Scientist: The target is mitochondrial NADPH-dependent 3-demethoxyubiquinone 3-hydroxylase.

Target sequence: MSGAGAIAAASVGCLRTGVPRPFSAYGRGLIIRCHSTGMTLDNINRAAVDQIIRVDHAGEYGANRIYAGQMAVLGRTSVGPVIQKMWDQEKNHLKKFNELMVAFRVRPTVLMPLWNVAGFALGAGTALLGKEGAMACTVAVEESIAHHYNNQIRMLMEEDAEKYEELLQVIKQFRDEELEHHDTGLEHDAELAPAYTLLKRLIQAGCSAAIYLSERF

Starting minibinder: QHHIEIALKIALAILLFVQLVLKTVEKRNKKEPSKRNEKIIKILKKIIKIIEKIIKILKKLLSQ

The two are predicted to dock like this:
Amino acid sequence: MSGAGAIAAASVGCLRTGVPRPFSAYGRGLIIRCHSTGMTLDNINRAAVDQIIRVDHAGEYGANRIYAGQMAVLGRTSVGPVIQKMWDQEKNHLKKFNELMVAFRVRPTVLMPLWNVAGFALGAGTALLGKEGAMACTVAVEESIAHHYNNQIRMLMEEDAEKYEELLQVIKQFRDEELEHHDTGLEHDAELAPAYTLLKRLIQAGCSAAIYLSERF
Amino acid sequence: QHHIEIALKIALAILLFVQLVLKTVEKRNKKEPSKRNEKIIKILKKIIKIIEKIIKILKKLLSQ
């Protein structure tokens, strides 16, 4: 029995005032405020959400291409299963942002063909330096993505953490998984890569440029 | 012009990276010659030439 919204509107007392009222103890678990508040097309800052979903989709697409490039070089080596496991998680990230694009009617960046080629080239190129090069690439990229996700989390929480709770949970989960990949890279000798510090700085500069361009196009 | 300067910096960074990869694969091919490594070296050298052409064009645009 889903007797509905009219009863909830009448019984809550109103959230238009600055004085919140605890309702859950009275309403016995069916709190319209808790069940009816979520992200919808008409209750969000569309420009901000559009940009977030577009940029994050581009980033996850690029990460997928990087892992594809790494697997092309190292897939038949002993590190191949490690890379595949991380790539499988990134496929889930990309799938989720594809779903969000559909739900919120967000267009993908026009730069997708560039990220298609650049990501694969970066992944394959760093893997040609050896396992350590591939892991250094992972560390550099995942650190950049985690930082980017943290900035987005901060912005959404400052605007309205309750309204954006669903998107925040997605980004927080993915940020944590990127940090797990970052740690995996360090555990697999990323810091032994040739010219590690320079390689890391160059890759992270590339990530910053990619985010900058994806924000504009 | 600002966007062209950014593009030049990116192209130079990519050139450095590809040169590092080429050097690494050349070392590996000297130790253990293989058809695969020779093919990769050819591809990397072609890519370097393309990047160098792009850098030349970008520098010309900045001088205008």
């Amino acid at each position: 029995m889903s007797g509905a919204g009219a009863i909830a509107a009448a019984s809550v007392g109103c959230l238009r005032t600055g004085v919140p009222r605890p309702f859950s103890a009275y309403g016995r678990g069916l709190i319209i405020r808790c069940h009816s508040t979520g992200m919808t097309l008409d209750n969000i800052n569309r420009a901000a959400v559009d940009q977030i979903i577009r940029v994050d989709h581009a980033g996850e697409y690029g990460a997928n291409r990087i892992y594809a490039g790494q697997m092309a070089v190292l897939g038949r080596t002993s590190v191949g299963p490690v890379i595949q496991k991380m790539w499988d998680q990134e496929k889930n990230h990309l799938k989720k942002f594809n779903e969000l694009m559909v739900a919120f009617r967000v267009r993908p960046t026009v730069l997708m063909p560039l990220w298609n080629v650049a990501g694969f080239a970066l992944g394959a190129g760093t893997a040609l330096l050896g396992k350590e090069g591939a892991m250094a690439c992972t560390v550099a990229v995942e650190e950049s993505i985690a930082h980017h996700y943290n900035n987005q989390i901060r912005m959404l929480m400052e605007e309205d953490a309750e309204k954006y709770e669903e998107l925040l949970q997605v980004i927080k989960q993915f940020r944590d998984e990127e940090l797990e990949h970052h740690d995996t890279g360090l555990e697999h000798d990323a810091e032994l890569a040739p010219a590690y510090t320079l390689l890391k700085r160059l890759i992270q500069a590339g990530c910053s440029a990619a985010i900058y361009l994806s924000e504009r196009f | 012009q600002h966007h062209i300067e950014i593009a030049l910096k990116i192209a130079l960074a990519i050139l450095l990276f590809v040169q590092l990869v080429l050097k690494t694969v050349e070392k590996r091919n000297k130790k253990e010659p293989s058809k695969r490594n020779e093919k990769i070296i050819k591809i990397l050298k072609k890519i370097i030439k393309i990047i160098e052409k792009i850098i030349k064009i970008l520098k010309k645009l900045l001088s205008q």

All structures and binding effects here are computed predictions, not experimental findings.

Does mutating the binder from F to D at position 17, R to D at 36 and I to V at 40 favour binding or disfavour it?

Colleague: Strongly disfavours it, the prediction says. On the binder's first helix, F17 lies against target L122, G125, T126 and L199. On its second, I40 meets target L128 and R36 grazes target V73. The variant cannot be placed reliably. Burying a charge in F17's largely nonpolar site is a plausible cause, though the mutations aren't separated. The start remains the working design.

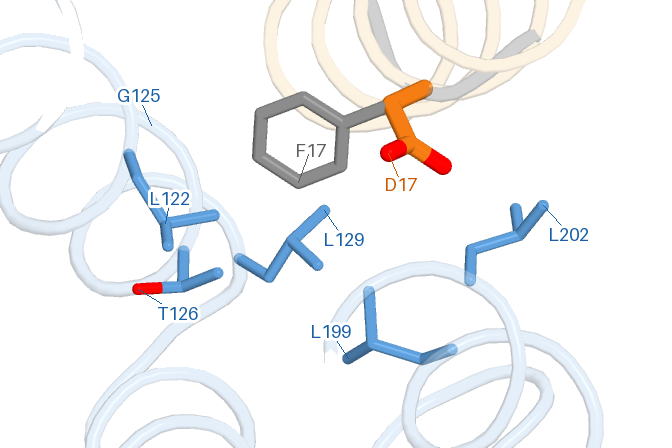
F to D at position 17, overlaid on the earlier pose near target L122, G125, T126 and L199, with the old side chain gray, the new orange and target residues blue. Throughout, dashed lines are the polar contacts of just the one model drawn; a bond that most other predictions lack is treated as absent in the text.

Scientist: I'm tempted to drop L to R at position 20 with T to K at 24. Would I miss a better binder?

Colleague: No, drop them; predicted binding falls sharply. Both original residues rest on target L129, and the variant has no clear binding mode. Two positive side chains probably cover that leucine poorly.

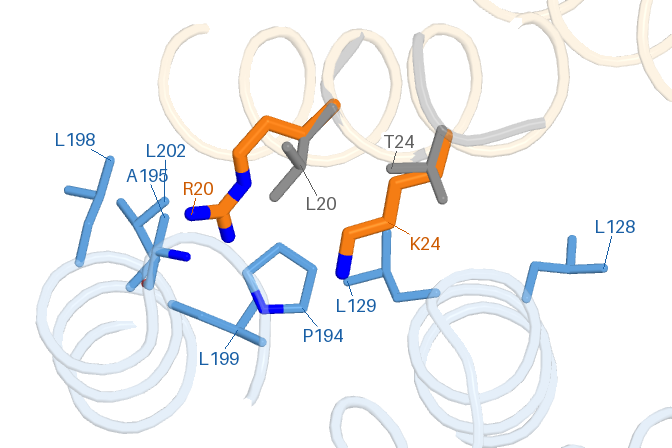
L to R at position 20 and T to K at 24, overlaid on the earlier pose near target L129 and A195.

Scientist: Is A to T at position 13, with F to I at 17 and T to K at 24, likely to harm binding?

Colleague: Yes, it's predicted to be very harmful. Binder A13 only brushes target L202, while F17 and T24 make firmer contacts. The variant's placement is uncertain. Isoleucine may not replace the ring's broad surface, but either other mutation could contribute.

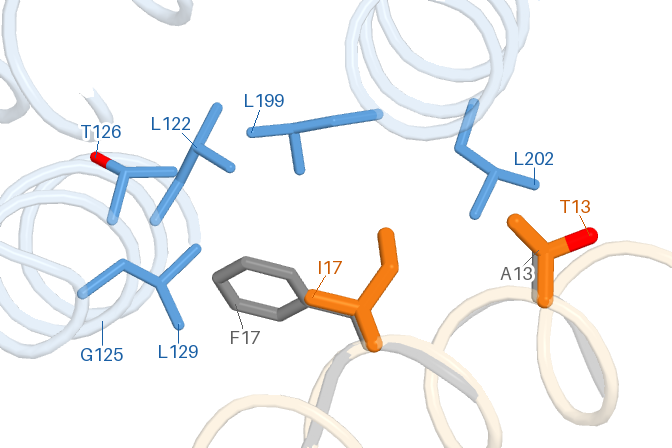
F to I at position 17 and A to T at 13, overlaid on the earlier pose near target L122 and L202.

Scientist: Do H to W at position 3, I to A at 14 and L to I at 16 favour binding or disfavour it?

Colleague: They favour it in the model, giving a new working design. None of the old residues touches the target steadily. Now W3 meets target F217, I16 meets target L202, and the unchanged I6 gains target Y212. A14 still makes no steady contact. The wider hydrophobic footprint probably helps, though no single mutation can take credit.

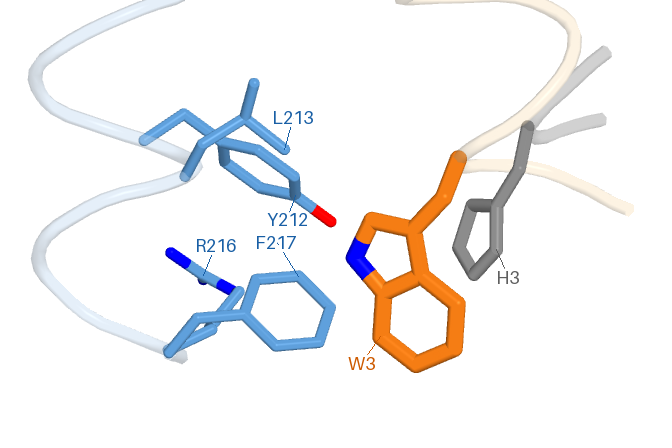
H to W at position 3, near target Y212, L213 and F217.

Scientist: Would skipping F to N at position 17 with T to Y at 24 mean missing a better binder?

Colleague: No, expected binding is far weaker. The variant has no dependable placement. A small polar amide probably cannot replace F17's ring against target L122 and L199, and tyrosine's own effect beside target L129 is unresolved.

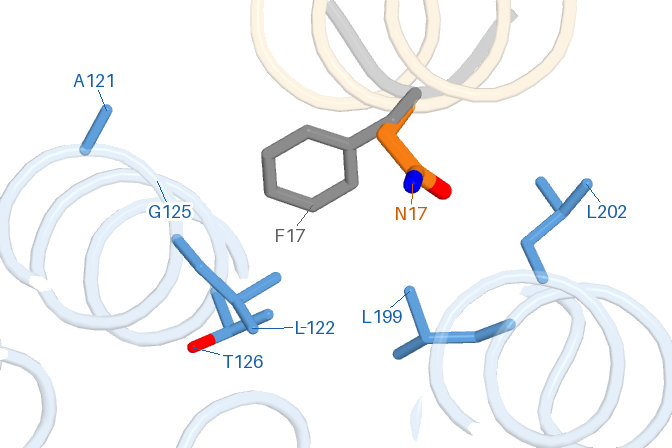
F to N at position 17, overlaid on the earlier pose near target L122, G125 and L199.

Scientist: Are W to Y at position 3, R to E at 28 and R to Y at 36 likely to hurt?

Colleague: Yes, badly, by prediction. In the working design, W3 touches target F217, R28 hydrogen-bonds to the backbone of target L128, and R36 skims target V73. The new contacts are uncertain, but tyrosine offers less surface than tryptophan, and glutamate cannot donate a hydrogen bond as arginine does.

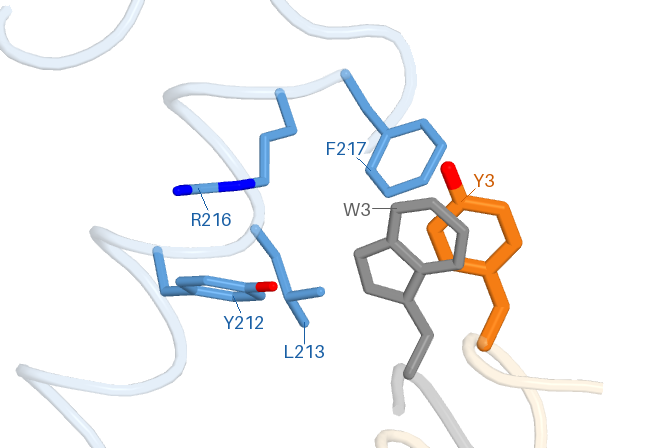
W to Y at position 3, near target Y212, L213 and F217.

Scientist: Does I to M at position 10 with I to R at 54 favour binding or disfavour it?

Colleague: It favours predicted binding, so both carry forward. I10 contacts target A209, and M10 reaches target A205 as well. Flexible methionine may suit the space these small alanines leave. Position 54 has no steady contact before or after, so contacts don't explain any part it plays.

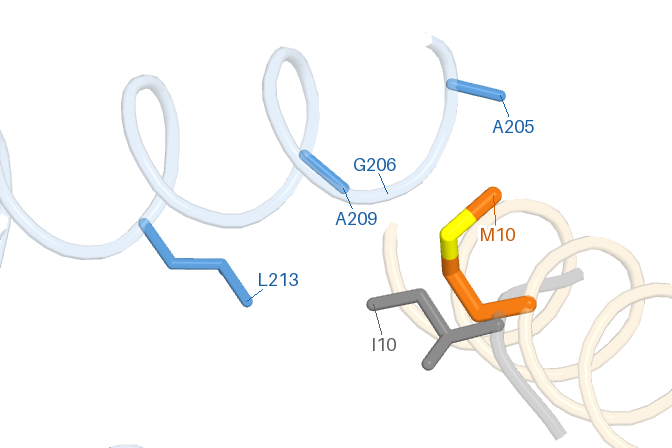
I to M at position 10, near target A205, G206 and A209.

Scientist: Suppose I drop L to D at position 20 with R to N at 36. Do I lose a better binder?

Colleague: No, computed binding declines steeply. L20 sits against target L129 and A195, while R36 only grazes target A72 and V73. No convincing complex emerges, and I suspect mainly the aspartate's charge on that nonpolar patch.

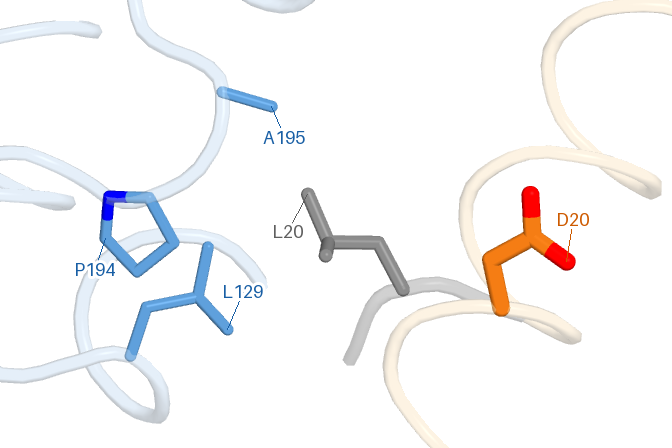
L to D at position 20, near target L129, P194 and A195.

Scientist: Is V to S at position 21 with R to K at 28 likely to be harmful?

Colleague: Yes, a large loss is predicted. V21 nestles against target G125, L128 and L129, and the variant cannot be positioned confidently. Serine gives up nonpolar surface, while lysine keeps the charge but may miss R28's hydrogen bond to the target backbone.

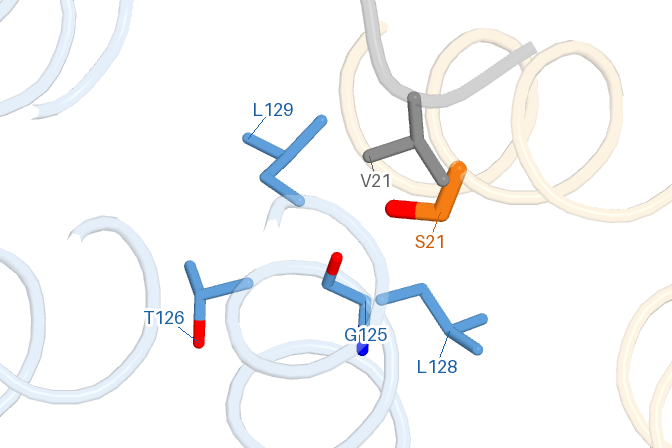
V to S at position 21, near target G125, L128 and L129.

Scientist: This round has F to L at position 17, T to K at 24 and R to I at 28. Favourable or unfavourable?

Colleague: Very unfavourable, as modelled. With no trustworthy arrangement, I can only infer why. Leucine may cover target G125 and its neighbours less well than a flat ring, lysine brings charge beside target L129, and isoleucine's side chain cannot hydrogen-bond to target L128.

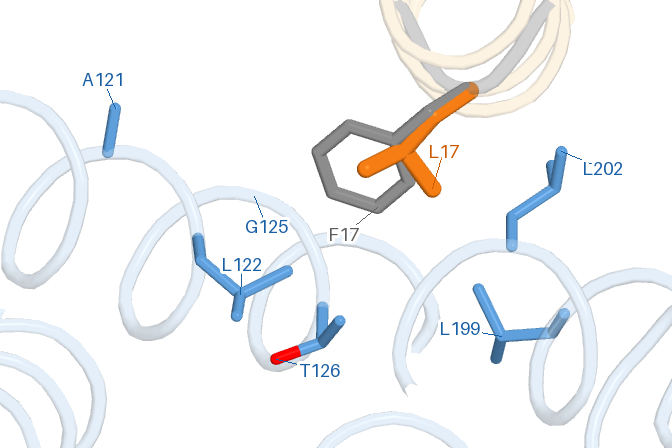
F to L at position 17, overlaid on the earlier pose near target L122, G125 and T126.

Scientist: I'm tempted to drop I to L at position 6 with T to H at 24. Would I miss a better binder?

Colleague: Yes, keep them in the working design; predicted binding improves. I6 by now only brushes target Y212, whereas L6 settles against both Y212 and L213. H24 retains the contact with target L129, although binder L20 loses its own. Leucine's different branching may fit better, but histidine could contribute too.

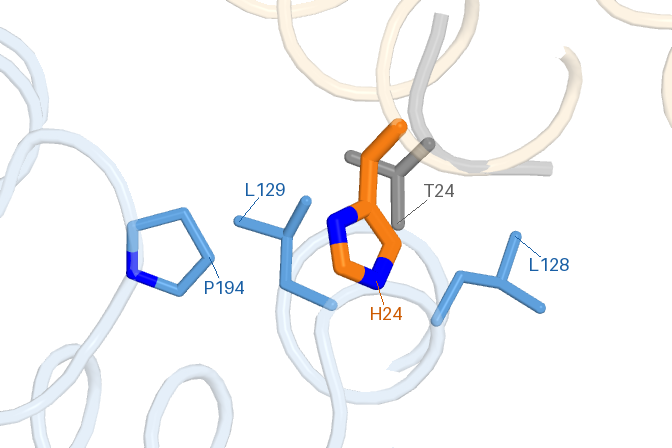
T to H at position 24, near target L128, L129 and P194.

Scientist: Does V to M at position 21 with H to R at 24 favour binding or disfavour it?

Colleague: Heavily disfavours it, the model says. V21 and H24 both touch target L129, and where their replacements sit is unclear. Methionine may crowd valine's site at target G125, or arginine may suit the leucine poorly.

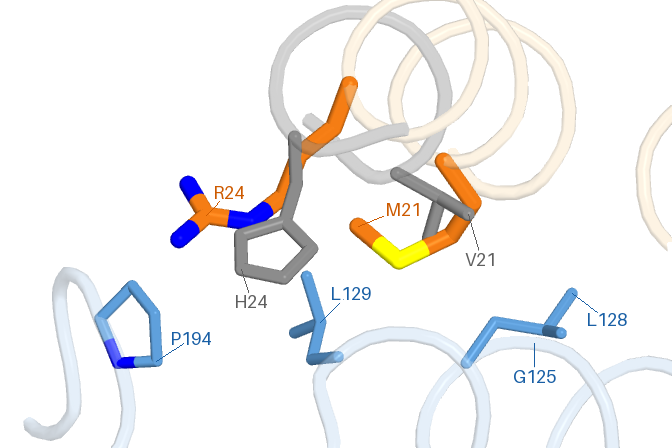
V to M at position 21 and H to R at 24, near target G125, L128 and L129.

Scientist: Is F to H at position 17 with I to T at 40 likely to do harm?

Colleague: Yes, predicted binding is far worse, with no reliable fit. Histidine keeps a ring for the site at target L122 and L199, but a smaller, more polar one. Threonine likewise offers target L128 less hydrophobic surface than I40 does. Either could matter.

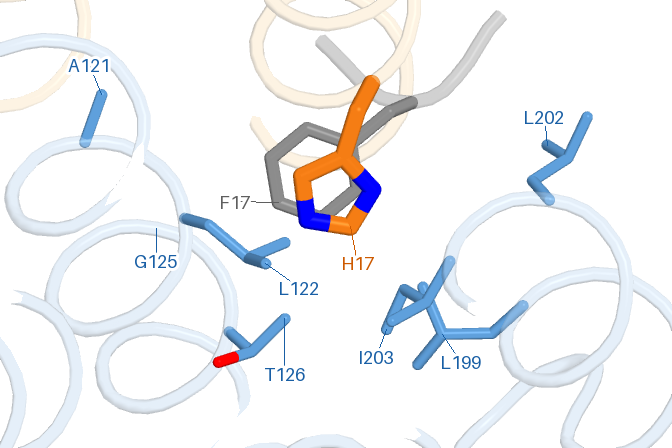
F to H at position 17, near target L122, G125 and L199.

Scientist: Would leaving out M to A at position 10, V to L at 21 and H to R at 24 cost me a better binder?

Colleague: No, modelled binding drops a long way. M10 spans target A205, G206 and A209, probably beyond alanine's reach. The new geometry is unresolved, but leucine and arginine may also fit poorly around target L129.

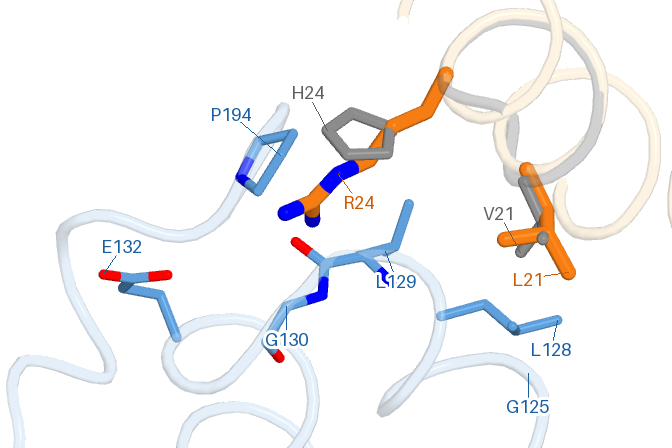
V to L at position 21 and H to R at 24, overlaid on the earlier pose near target G125, L128 and L129.

Scientist: Is V to W at position 21 with H to I at 24 likely to harm binding?

Colleague: Yes, severe harm is expected, and no clear complex forms in the model. Both replacements are hydrophobic, but tryptophan may be too bulky for valine's place against target G125, L128 and L129. Isoleucine's share is unknown.

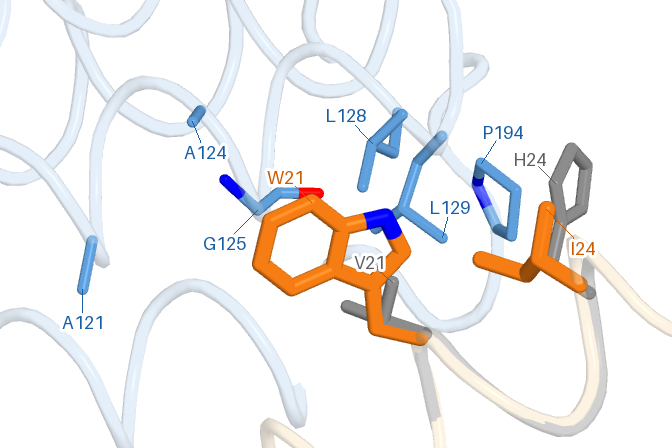
V to W at position 21 and H to I at 24, overlaid on the earlier pose near target G125, L128 and L129.

Scientist: Which design comes out best overall?

Colleague: The working design carrying W3, L6, M10, A14, I16, H24 and R54. It's predicted to bind far better than the start, with a confidently modelled interface.

Final sequence: QHWIELALKMALAALIFVQLVLKHVEKRNKKEPSKRNEKIIKILKKIIKIIEKRIKILKKLLSQ

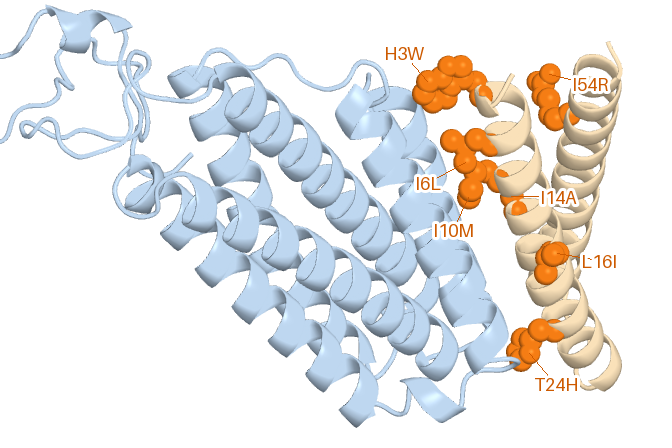
The final complex, with the target pale blue, the binder pale orange and side chains that differ from the start as orange spheres.

Scientist: So what does this target want from a binder?

Colleague: The predictions favour a long, mostly hydrophobic helical face. They keep phenylalanine at 17 against target L122, G125, T126 and L199, and compact valine at 21 against target G125, L128 and L129. Nearby, nonpolar L20 covers target A195 and H24's ring meets target L129. Target L128 takes both packing from I40 and a backbone hydrogen bond from R28.

Toward the other end, they favour generous nonpolar side chains: I16 on target L202, M10 across target A205, G206 and A209, and L6 and W3 on target Y212 and L213, with W3 also reaching target F217.

They argue against smaller or polar residues at 17, polar or bulkier ones at 21, charges at 20 and 24, and replacing arginine at 28. Every round combines mutations, so each of these preferences remains an inference.